The target is a DUF503 domain-containing protein from Bacillota: MTVSVITVKLHAPWVHSLKGKRKIVRSLCEKLINKFHVSVIESGAQDVHQTIIISIAFLSNNTAIADSTCEAIGAFIEQSTDAEIVDLTVEQR

The starting binder is a nanobody, numbered sequentially along its chain: QVQLQESGGGLVQAGGSLRLSCAASGNLSSIFWMGWYRQAPGKEREFVAAIYSSGNTRYADSVKGRFTISRDNAKNTVYLQMNSLKPEDTAVYYCASTFGRYWGQGTQVTVSS

The predicted pose of the binder on its target:
């Protein structure tokens, strides 16, 4: 059993309000939950309009499944938002 | 599950060029993300460049216009073409996959003035 936590940092240069940021964050988080059935939160930079930090957590039966799921989540984020991926890291336990 | 092997490091004069290679073995049917980090003596490891399976690329500001990342998806191999090298590019360069979960052993790049 593997627990995986992905943390992604995104930059959205067109965002100039907290309302605009919340819309992007909510949309992306909902898409991730619906597609992958994962746990998702905004985990940092809540006050910074153009910076989005979210964390995504899920369980896998083994490391090979965990790795392929991480790769699929990364690809999905890139295709699902206009926000630029600045950094993306994975921790596994 | 994934093993990474870097090659191509060495000593080069400022203004010169080097090409790093990173071969991934082990089998994800598609590796979405591969990247390069570097660590200079006394500094924290820093991001250099990344390439996605889509072909999209990301670069640190300090290397934009000088470094080019590319990949051969059939070989699961990533290349870092480093041009116009500066002494501040001196570091151990690490290949990474799966967003930093897998790392190579590193290859030394030394740029003399």
């Amino acid at each position: 059993m593997t627990v995986s936590v992905i943390t992604v940092k995104l930059h959205a240069p067109w965002v100039h309000s907290l309302k605009g940021k919340r819309k992007i964050v909510r949309s992306l988080c909902e898409k991730l939950i619906n597609k992958f059935h994962v746990s998702v939160i905004e985990s940092g930079a809540q006050d910074v309009h153009q910076t989005i930090i979210i964390s995504i957590a899920f369980l896998s039966n083994n490391t090979a499944i965990a790795d392929s799921t991480c790769e699929a989540i990364g690809a999905f984020i890139e295709q699902s938002t206009d926000a630029e991926i600045v950094d993306l890291t994975v921790e596994q336990r | 599950q994934v093993q990474l092997q870097e090659s191509g490091g060495g000593l080069v004069q400022a203004g010169g060029s080097l090409r790093l290679s990173c071969a991934a073995s082990g089998n994800l049917s598609s590796i979405f993300w591969m990247g390069w980090y570097r660590q200079a003596p006394g500094k924290e490891r820093e991001f250099v460049a990344a390439i996605y399976s889509s072909g999209n690329t990301r670069y640190a500001d300090s290397v934009k216009g000088r470094f080019t990342i590319s990949r051969d998806n059939a070989k699961n191999t990533v290349y870092l073409q480093m041009n116009s090298l500066k002494p501040e590019d001196t570091a151990v360069y690490y290949c990474a996959s799966t967003f930093g979960r897998y790392w190579g052993q590193g290859t030394q790049v030394t740029v003399s003035s």

The site spans helical target residues from Thr63 to Glu78, strand residues from Glu84 to Gln92, and Ile6. Nothing is measured at the bench: structures and effects alike are computed predictions. Each candidate mutates the template, the best binder so far. The first template is the starting nanobody, which the model cannot place reliably.

Leu28→Val, in CDR1, is predicted to be tolerated, with no clear gain. The side chain is shorter but still hydrophobic, and neither version docks convincingly. Leu28 stays.

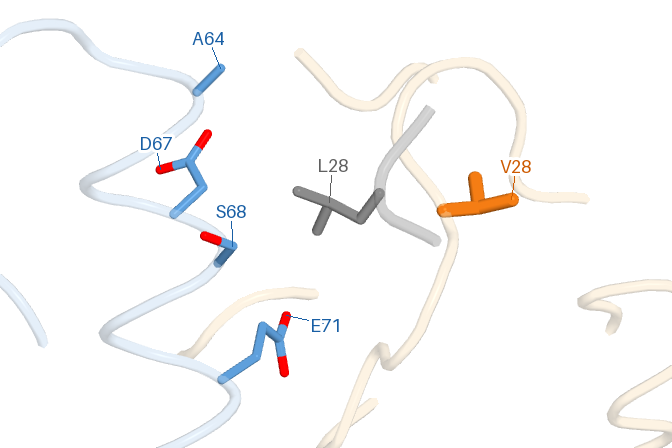
Leu28→Val near target Asp67 and Glu71, with the old side chain gray, the new one orange and target residues blue. In every panel, a dashed line is a polar contact in that particular model; the discussion ignores those that don't recur across predictions.

Ile31→Thr in CDR1 with Ser54→Gly in CDR2 is predicted to be advantageous. A defined pose appears, in which the backbone of Thr31 hydrogen-bonds to target Glu71 and that of Gly54 to target Glu78. Since both bonds use the main chain, the mutations may help the loops settle against these acids, though their shares cannot be separated. This becomes the template.

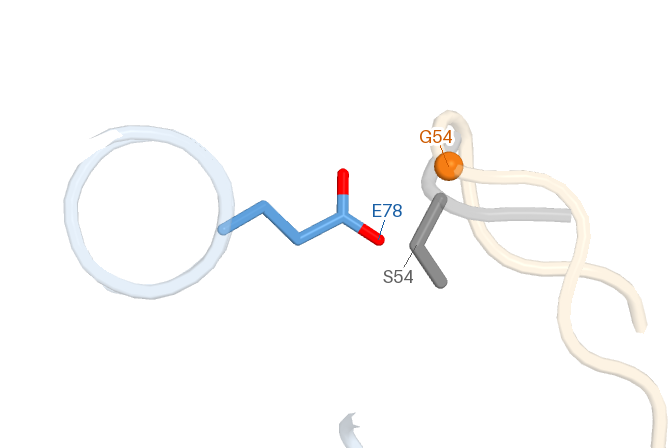
Ser54→Gly near target Glu78, with the old binder overlaid on the new pose.

Tyr52→Trp, in CDR2, lowers predicted affinity. The tyrosine rests against target Leu88 and hydrogen-bonds to its backbone, while the candidate has no reliable placement. The larger indole may fit poorly beside the strand. Tyr52 stays.

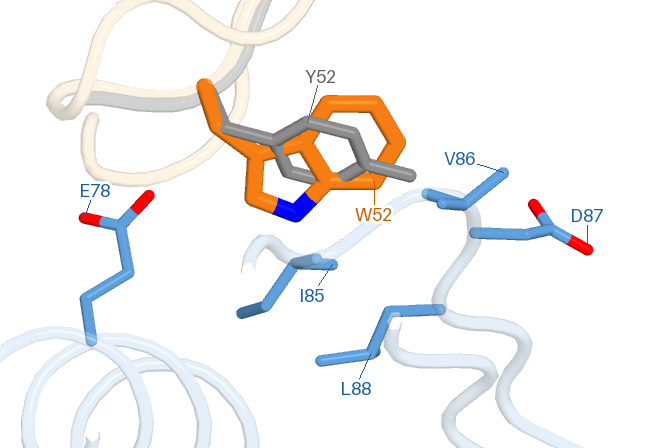
Tyr52→Trp overlaid on the template pose, near target Glu78 and Ile85 to Leu88.

Tyr52→Arg with Arg101→Tyr in CDR3 is expected to hurt badly. In the template, Arg101 lies along target Thr63 and Asp67, hydrogen-bonding to the first and forming a salt bridge with the second. Tyrosine cannot supply that charge, and position 52 gains one beside nonpolar target Leu88. Either could explain why docking becomes uncertain.

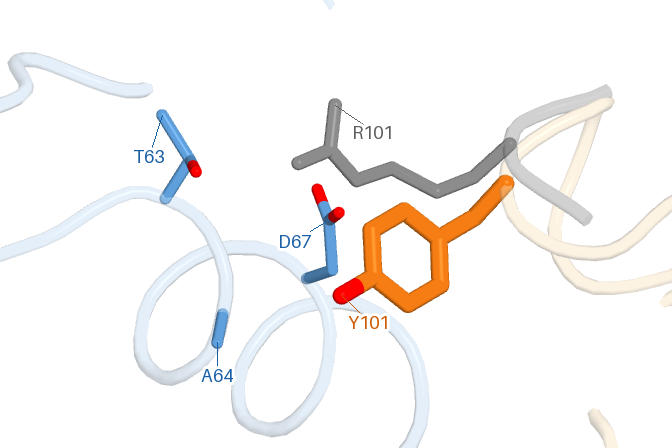
Arg101→Tyr overlaid on the template pose, near target Thr63, Ala64 and Asp67.

With Ser29→Gly in CDR1 and Phe99→Val in CDR3, binding is less likely, by the model. Ser29 only grazes target Glu71, whereas Phe99 sits against target Leu88 and Val90. Valine may be too short for that patch, or glycine may loosen CDR1. No dependable pose remains, and neither mutation is kept.

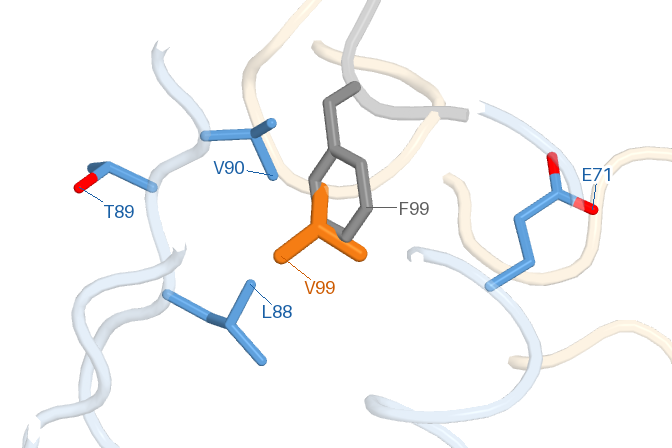
Phe99→Val near target Glu71, Leu88, Thr89 and Val90.

Phe32→Arg in CDR1 plus Phe99→Ser gives a much lower predicted affinity and no settled pose. Phe32 covers target Gly74, Ala75, Glu78, Ile85 and Leu88, and its backbone hydrogen-bonds to target Glu71. Losing both rings probably strips away much of the hydrophobic contact, which a positive charge near the acids does not make up for.

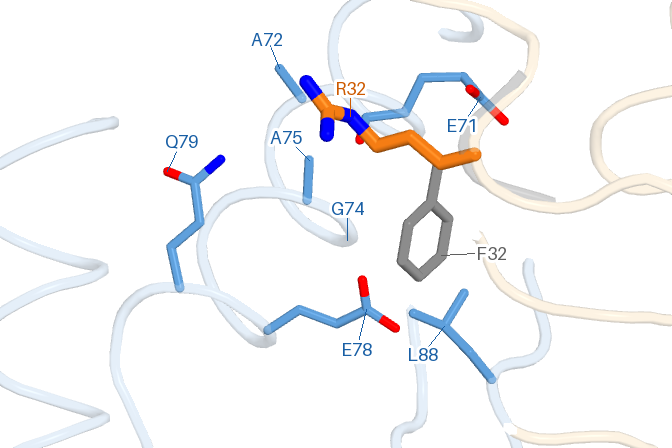
Phe32→Arg overlaid on the template pose, near target Glu71, Gly74, Ala75, Glu78 and Leu88.

Thr98→Tyr and Phe99→Gln, neighbors in CDR3, are together predicted to be very damaging. Thr98 fits against target Asp67 and Glu71, where a ring may crowd the helix, and glutamine brings a polar amide to target Leu88 and Val90. The model cannot position this candidate.

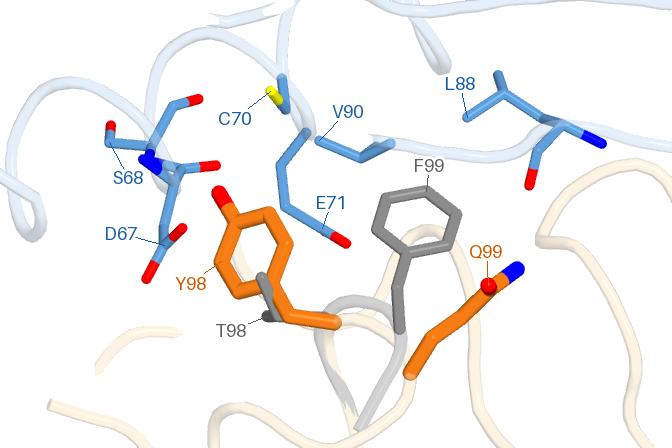
Thr98→Tyr and Phe99→Gln overlaid on the template pose, near target Asp67, Glu71, Leu88 and Val90.

Phe99→Trp is expected to give a weaker binder. Aromatic character is preserved, yet the pose that sets Phe99 against target Leu88 and Val90 is no longer secure. As the only mutation here, it suggests that ring size and shape matter. Phe99 stays.

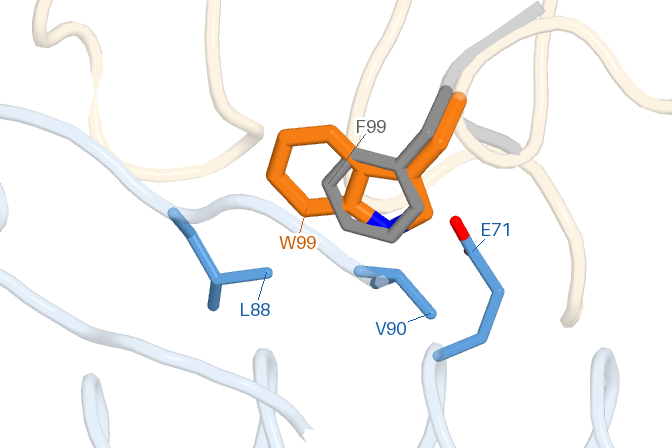
Phe99→Trp overlaid on the template pose, near target Glu71, Leu88 and Val90.

Ser30→Asn with Phe32→Asn, both in CDR1, is expected to hurt. Ser30 merely brushes target Glu71, while Phe32 bridges helix and strand. A small amide is probably a poor cover for that mostly nonpolar surface, although the pairing leaves the cause of the uncertain docking open.

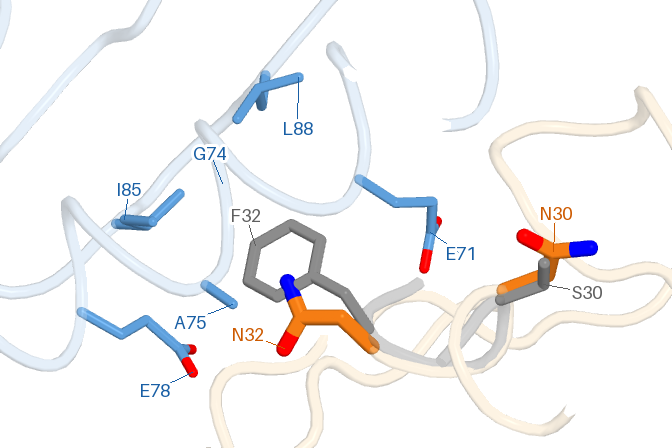
Ser30→Asn and Phe32→Asn overlaid on the template pose, near target Glu71, Gly74, Ala75, Ile85 and Leu88.

Arg58→Lys, in CDR2, makes binding less likely, by the model. Arg58 leans on target Asp87 and forms a salt bridge with it. Lysine keeps the charge but not a trustworthy pose, so the reach and multiple hydrogen-bond donors of the guanidinium group may matter. Arg58 stays.

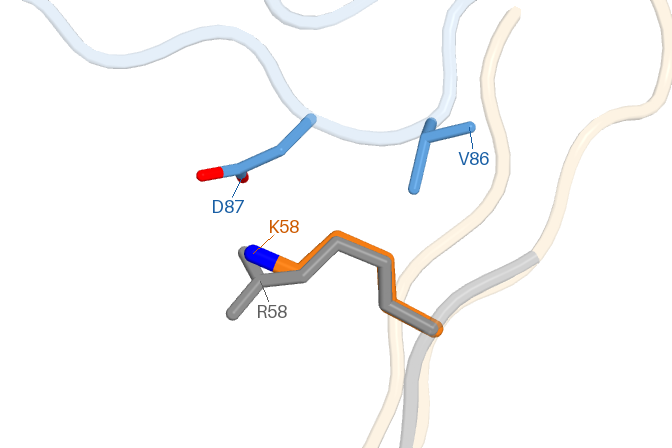
Arg58→Lys overlaid on the template pose, near target Val86 and Asp87.

For Arg101→Phe, predicted affinity is far lower, and docking is unresolved. A phenyl ring can make neither the hydrogen bond to target Thr63 nor the salt bridge to target Asp67. This single mutation suggests that the position needs arginine's polar, charged tip.

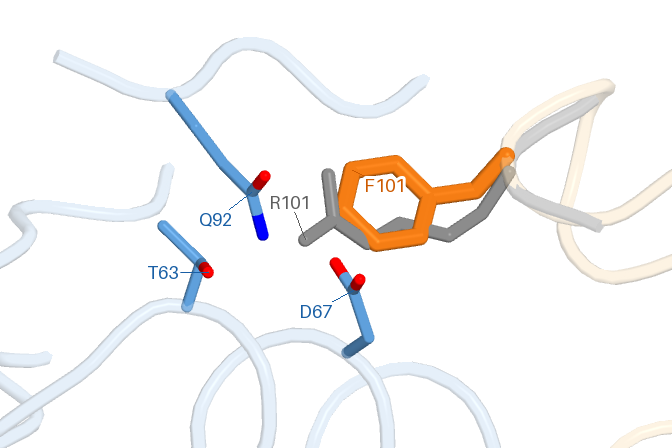
Arg101→Phe overlaid on the template pose, near target Thr63, Asp67 and Gln92.

Phe32→Asp with Tyr52→Glu is predicted to be damaging. Both rings contact target Leu88 in the template, and their replacements bring negative charge toward a surface already carrying target Glu71, Glu78 and Asp87. Repulsion and lost packing could each account for the lack of a clear pose.

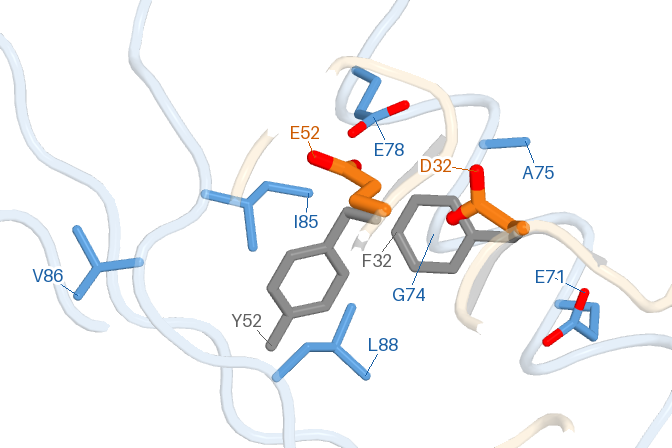
Phe32→Asp and Tyr52→Glu overlaid on the template pose, near target Glu71, Glu78, Ile85 and Leu88.

Arg58→Ser with Tyr102→Trp in CDR3 yields what is expected to be a weaker binder, with no firm placement. Serine cannot form the salt bridge to target Asp87, while Tyr102 has only slight contact with target Asp67 to lose. The missing arginine is the likelier cause, given the lysine result.

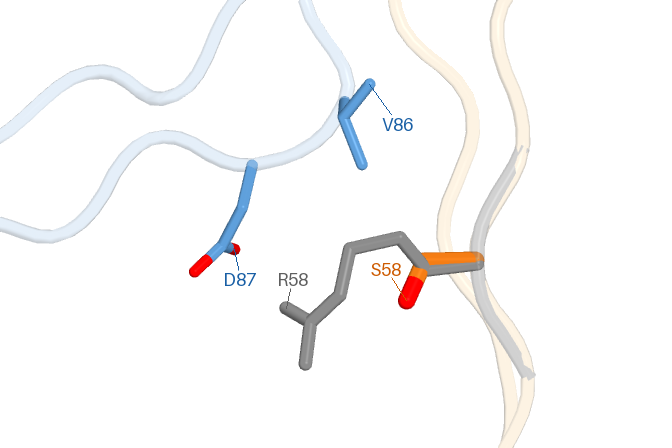
Arg58→Ser overlaid on the template pose, near target Val86 and Asp87.

Tyr52→His and Ser53→Ala, both in CDR2, leave the nanobody far less likely to bind, by the model. Alanine lacks the hydroxyl that bonds Ser53 to target Glu78, and histidine offers target Leu88 a smaller, more polar ring. The pose becomes doubtful, perhaps through both changes.

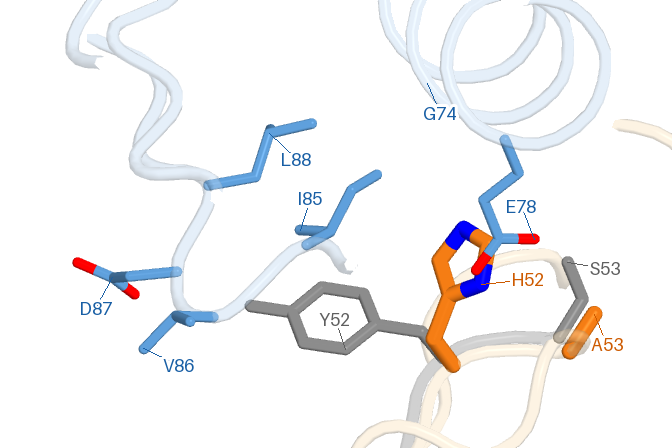
Tyr52→His and Ser53→Ala overlaid on the template pose, near target Glu78, Ile85 and Leu88.

Tyr52→Leu is expected to help. The pose shifts: position 52 gives up its contacts with target Leu88 and rests against target Glu78, while Trp33 in CDR1 gains contact with target Ile85, Val86 and Leu88. Hydrogen bonds are lost from Ser53 and the Gly54 backbone to target Glu78, and from Asn56 to the backbone of target Ile85. A compact hydrophobic residue seems to let Trp33 reach the strand, outweighing those losses. This is the new template.

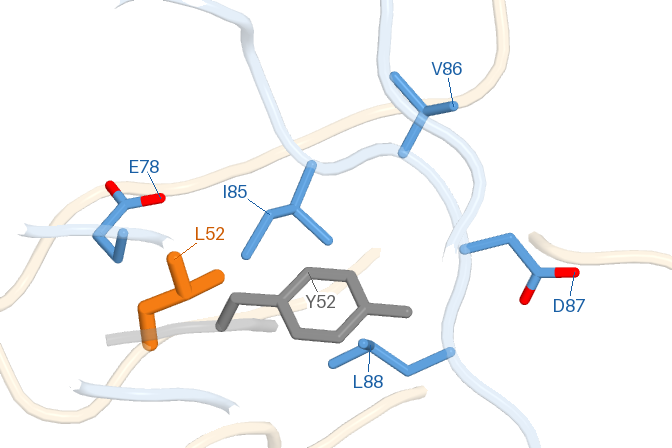
Tyr52→Leu near target Glu78 and Ile85 to Leu88.

Ser30→Lys with Gly54→Ser, which restores the original serine, raises predicted affinity. Gly54 has no consistent target contact in the shifted pose, but Ser54 hydrogen-bonds to target Glu78, while Arg58 loses a salt bridge to that acid. Lys30, like the serine before it, only skims target Glu71. The new bond or the added positive charge may be responsible, and both mutations enter the template.

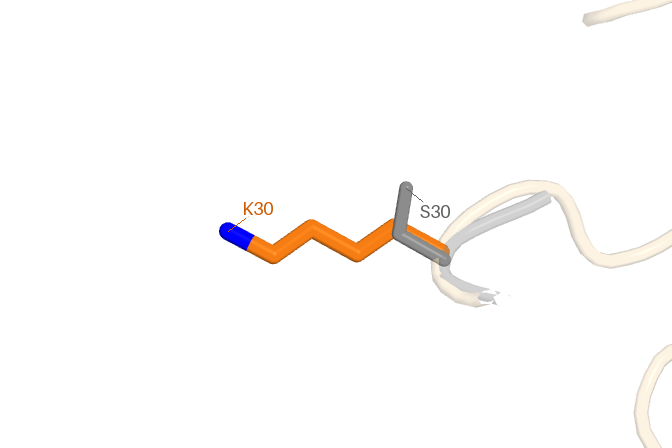
Ser30→Lys, with no target residue close enough to be drawn.

Trp33→Leu with Arg101→Val is predicted to be severely damaging. Trp33 spreads over target Ile85, Val86 and Leu88, and Arg101 now lies along target Val90 and Gln92, hydrogen-bonding to the latter. Leucine offers less surface and valine has no polar tip, so either may be why the model cannot dock the candidate.

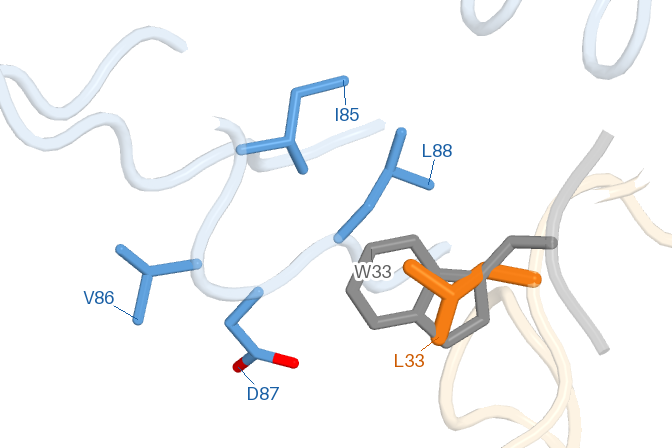
Trp33→Leu near target Ile85, Val86, Asp87 and Leu88.

With Leu52→Ser and Arg58→Gln, predicted affinity falls sharply and the pose is ill-defined. Leu52 sits against target Glu78, while Arg58 now forms a salt bridge with target Glu84 and hydrogen-bonds to the backbone of target Ile85. The pair removes hydrophobic bulk and a charge, plausibly weakening the hold of CDR2. The template stands.

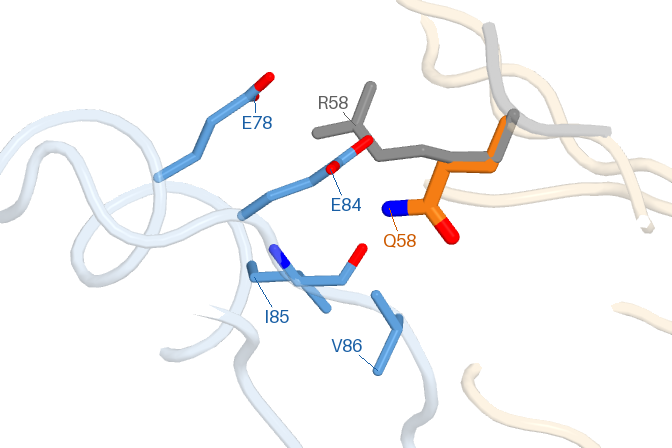
Arg58→Gln overlaid on the template pose, near target Glu78, Glu84, Ile85 and Val86.

The best design carries Ser30→Lys, Ile31→Thr and Tyr52→Leu. The model finds it far more likely to bind than the start, with moderate confidence in its interface: QVQLQESGGGLVQAGGSLRLSCAASGNLSKTFWMGWYRQAPGKEREFVAAILSSGNTRYADSVKGRFTISRDNAKNTVYLQMNSLKPEDTAVYYCASTFGRYWGQGTQVTVSS

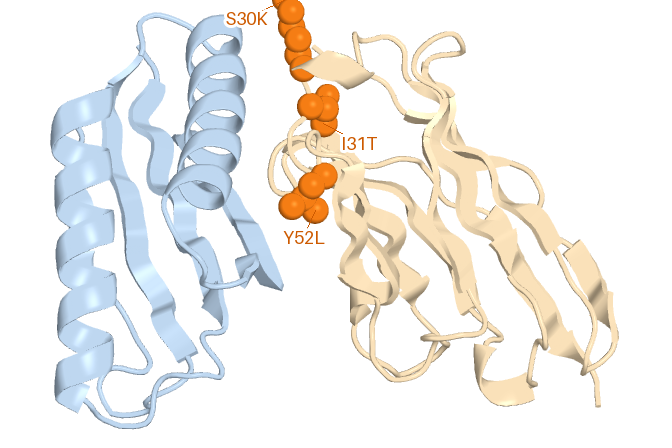
The final complex, with the target pale blue, the binder pale orange and side chains differing from the start as orange spheres.

The predictions favor a binder with an aromatic center and a polar rim. Phe32 spans target Gly74, Ala75, Ile85 and Leu88, and Trp33 covers the adjoining strand, although neither is mutated alone. Phe99 contacts target Ile6, Cys70 and Leu88 to Val90, with a main-chain hydrogen bond to target Val90. At position 52, compact, nonpolar leucine is favored over tyrosine or tryptophan.

Around this center, the predictions favor hydrogen-bond donors and positive charge. Ser54 and Asn56 bond to target Glu78, Thr98 and the Phe32 backbone to target Glu71, and Tyr102 to target Asp67. Arginine is preferred at 58, facing target Glu84, and at 101, facing target Gln92. The changes to avoid, by the model, are tryptophan at 52 or 99, lysine at 58 and phenylalanine at 101, and, on the evidence of paired mutations only, small, polar or charged replacements for the central rings.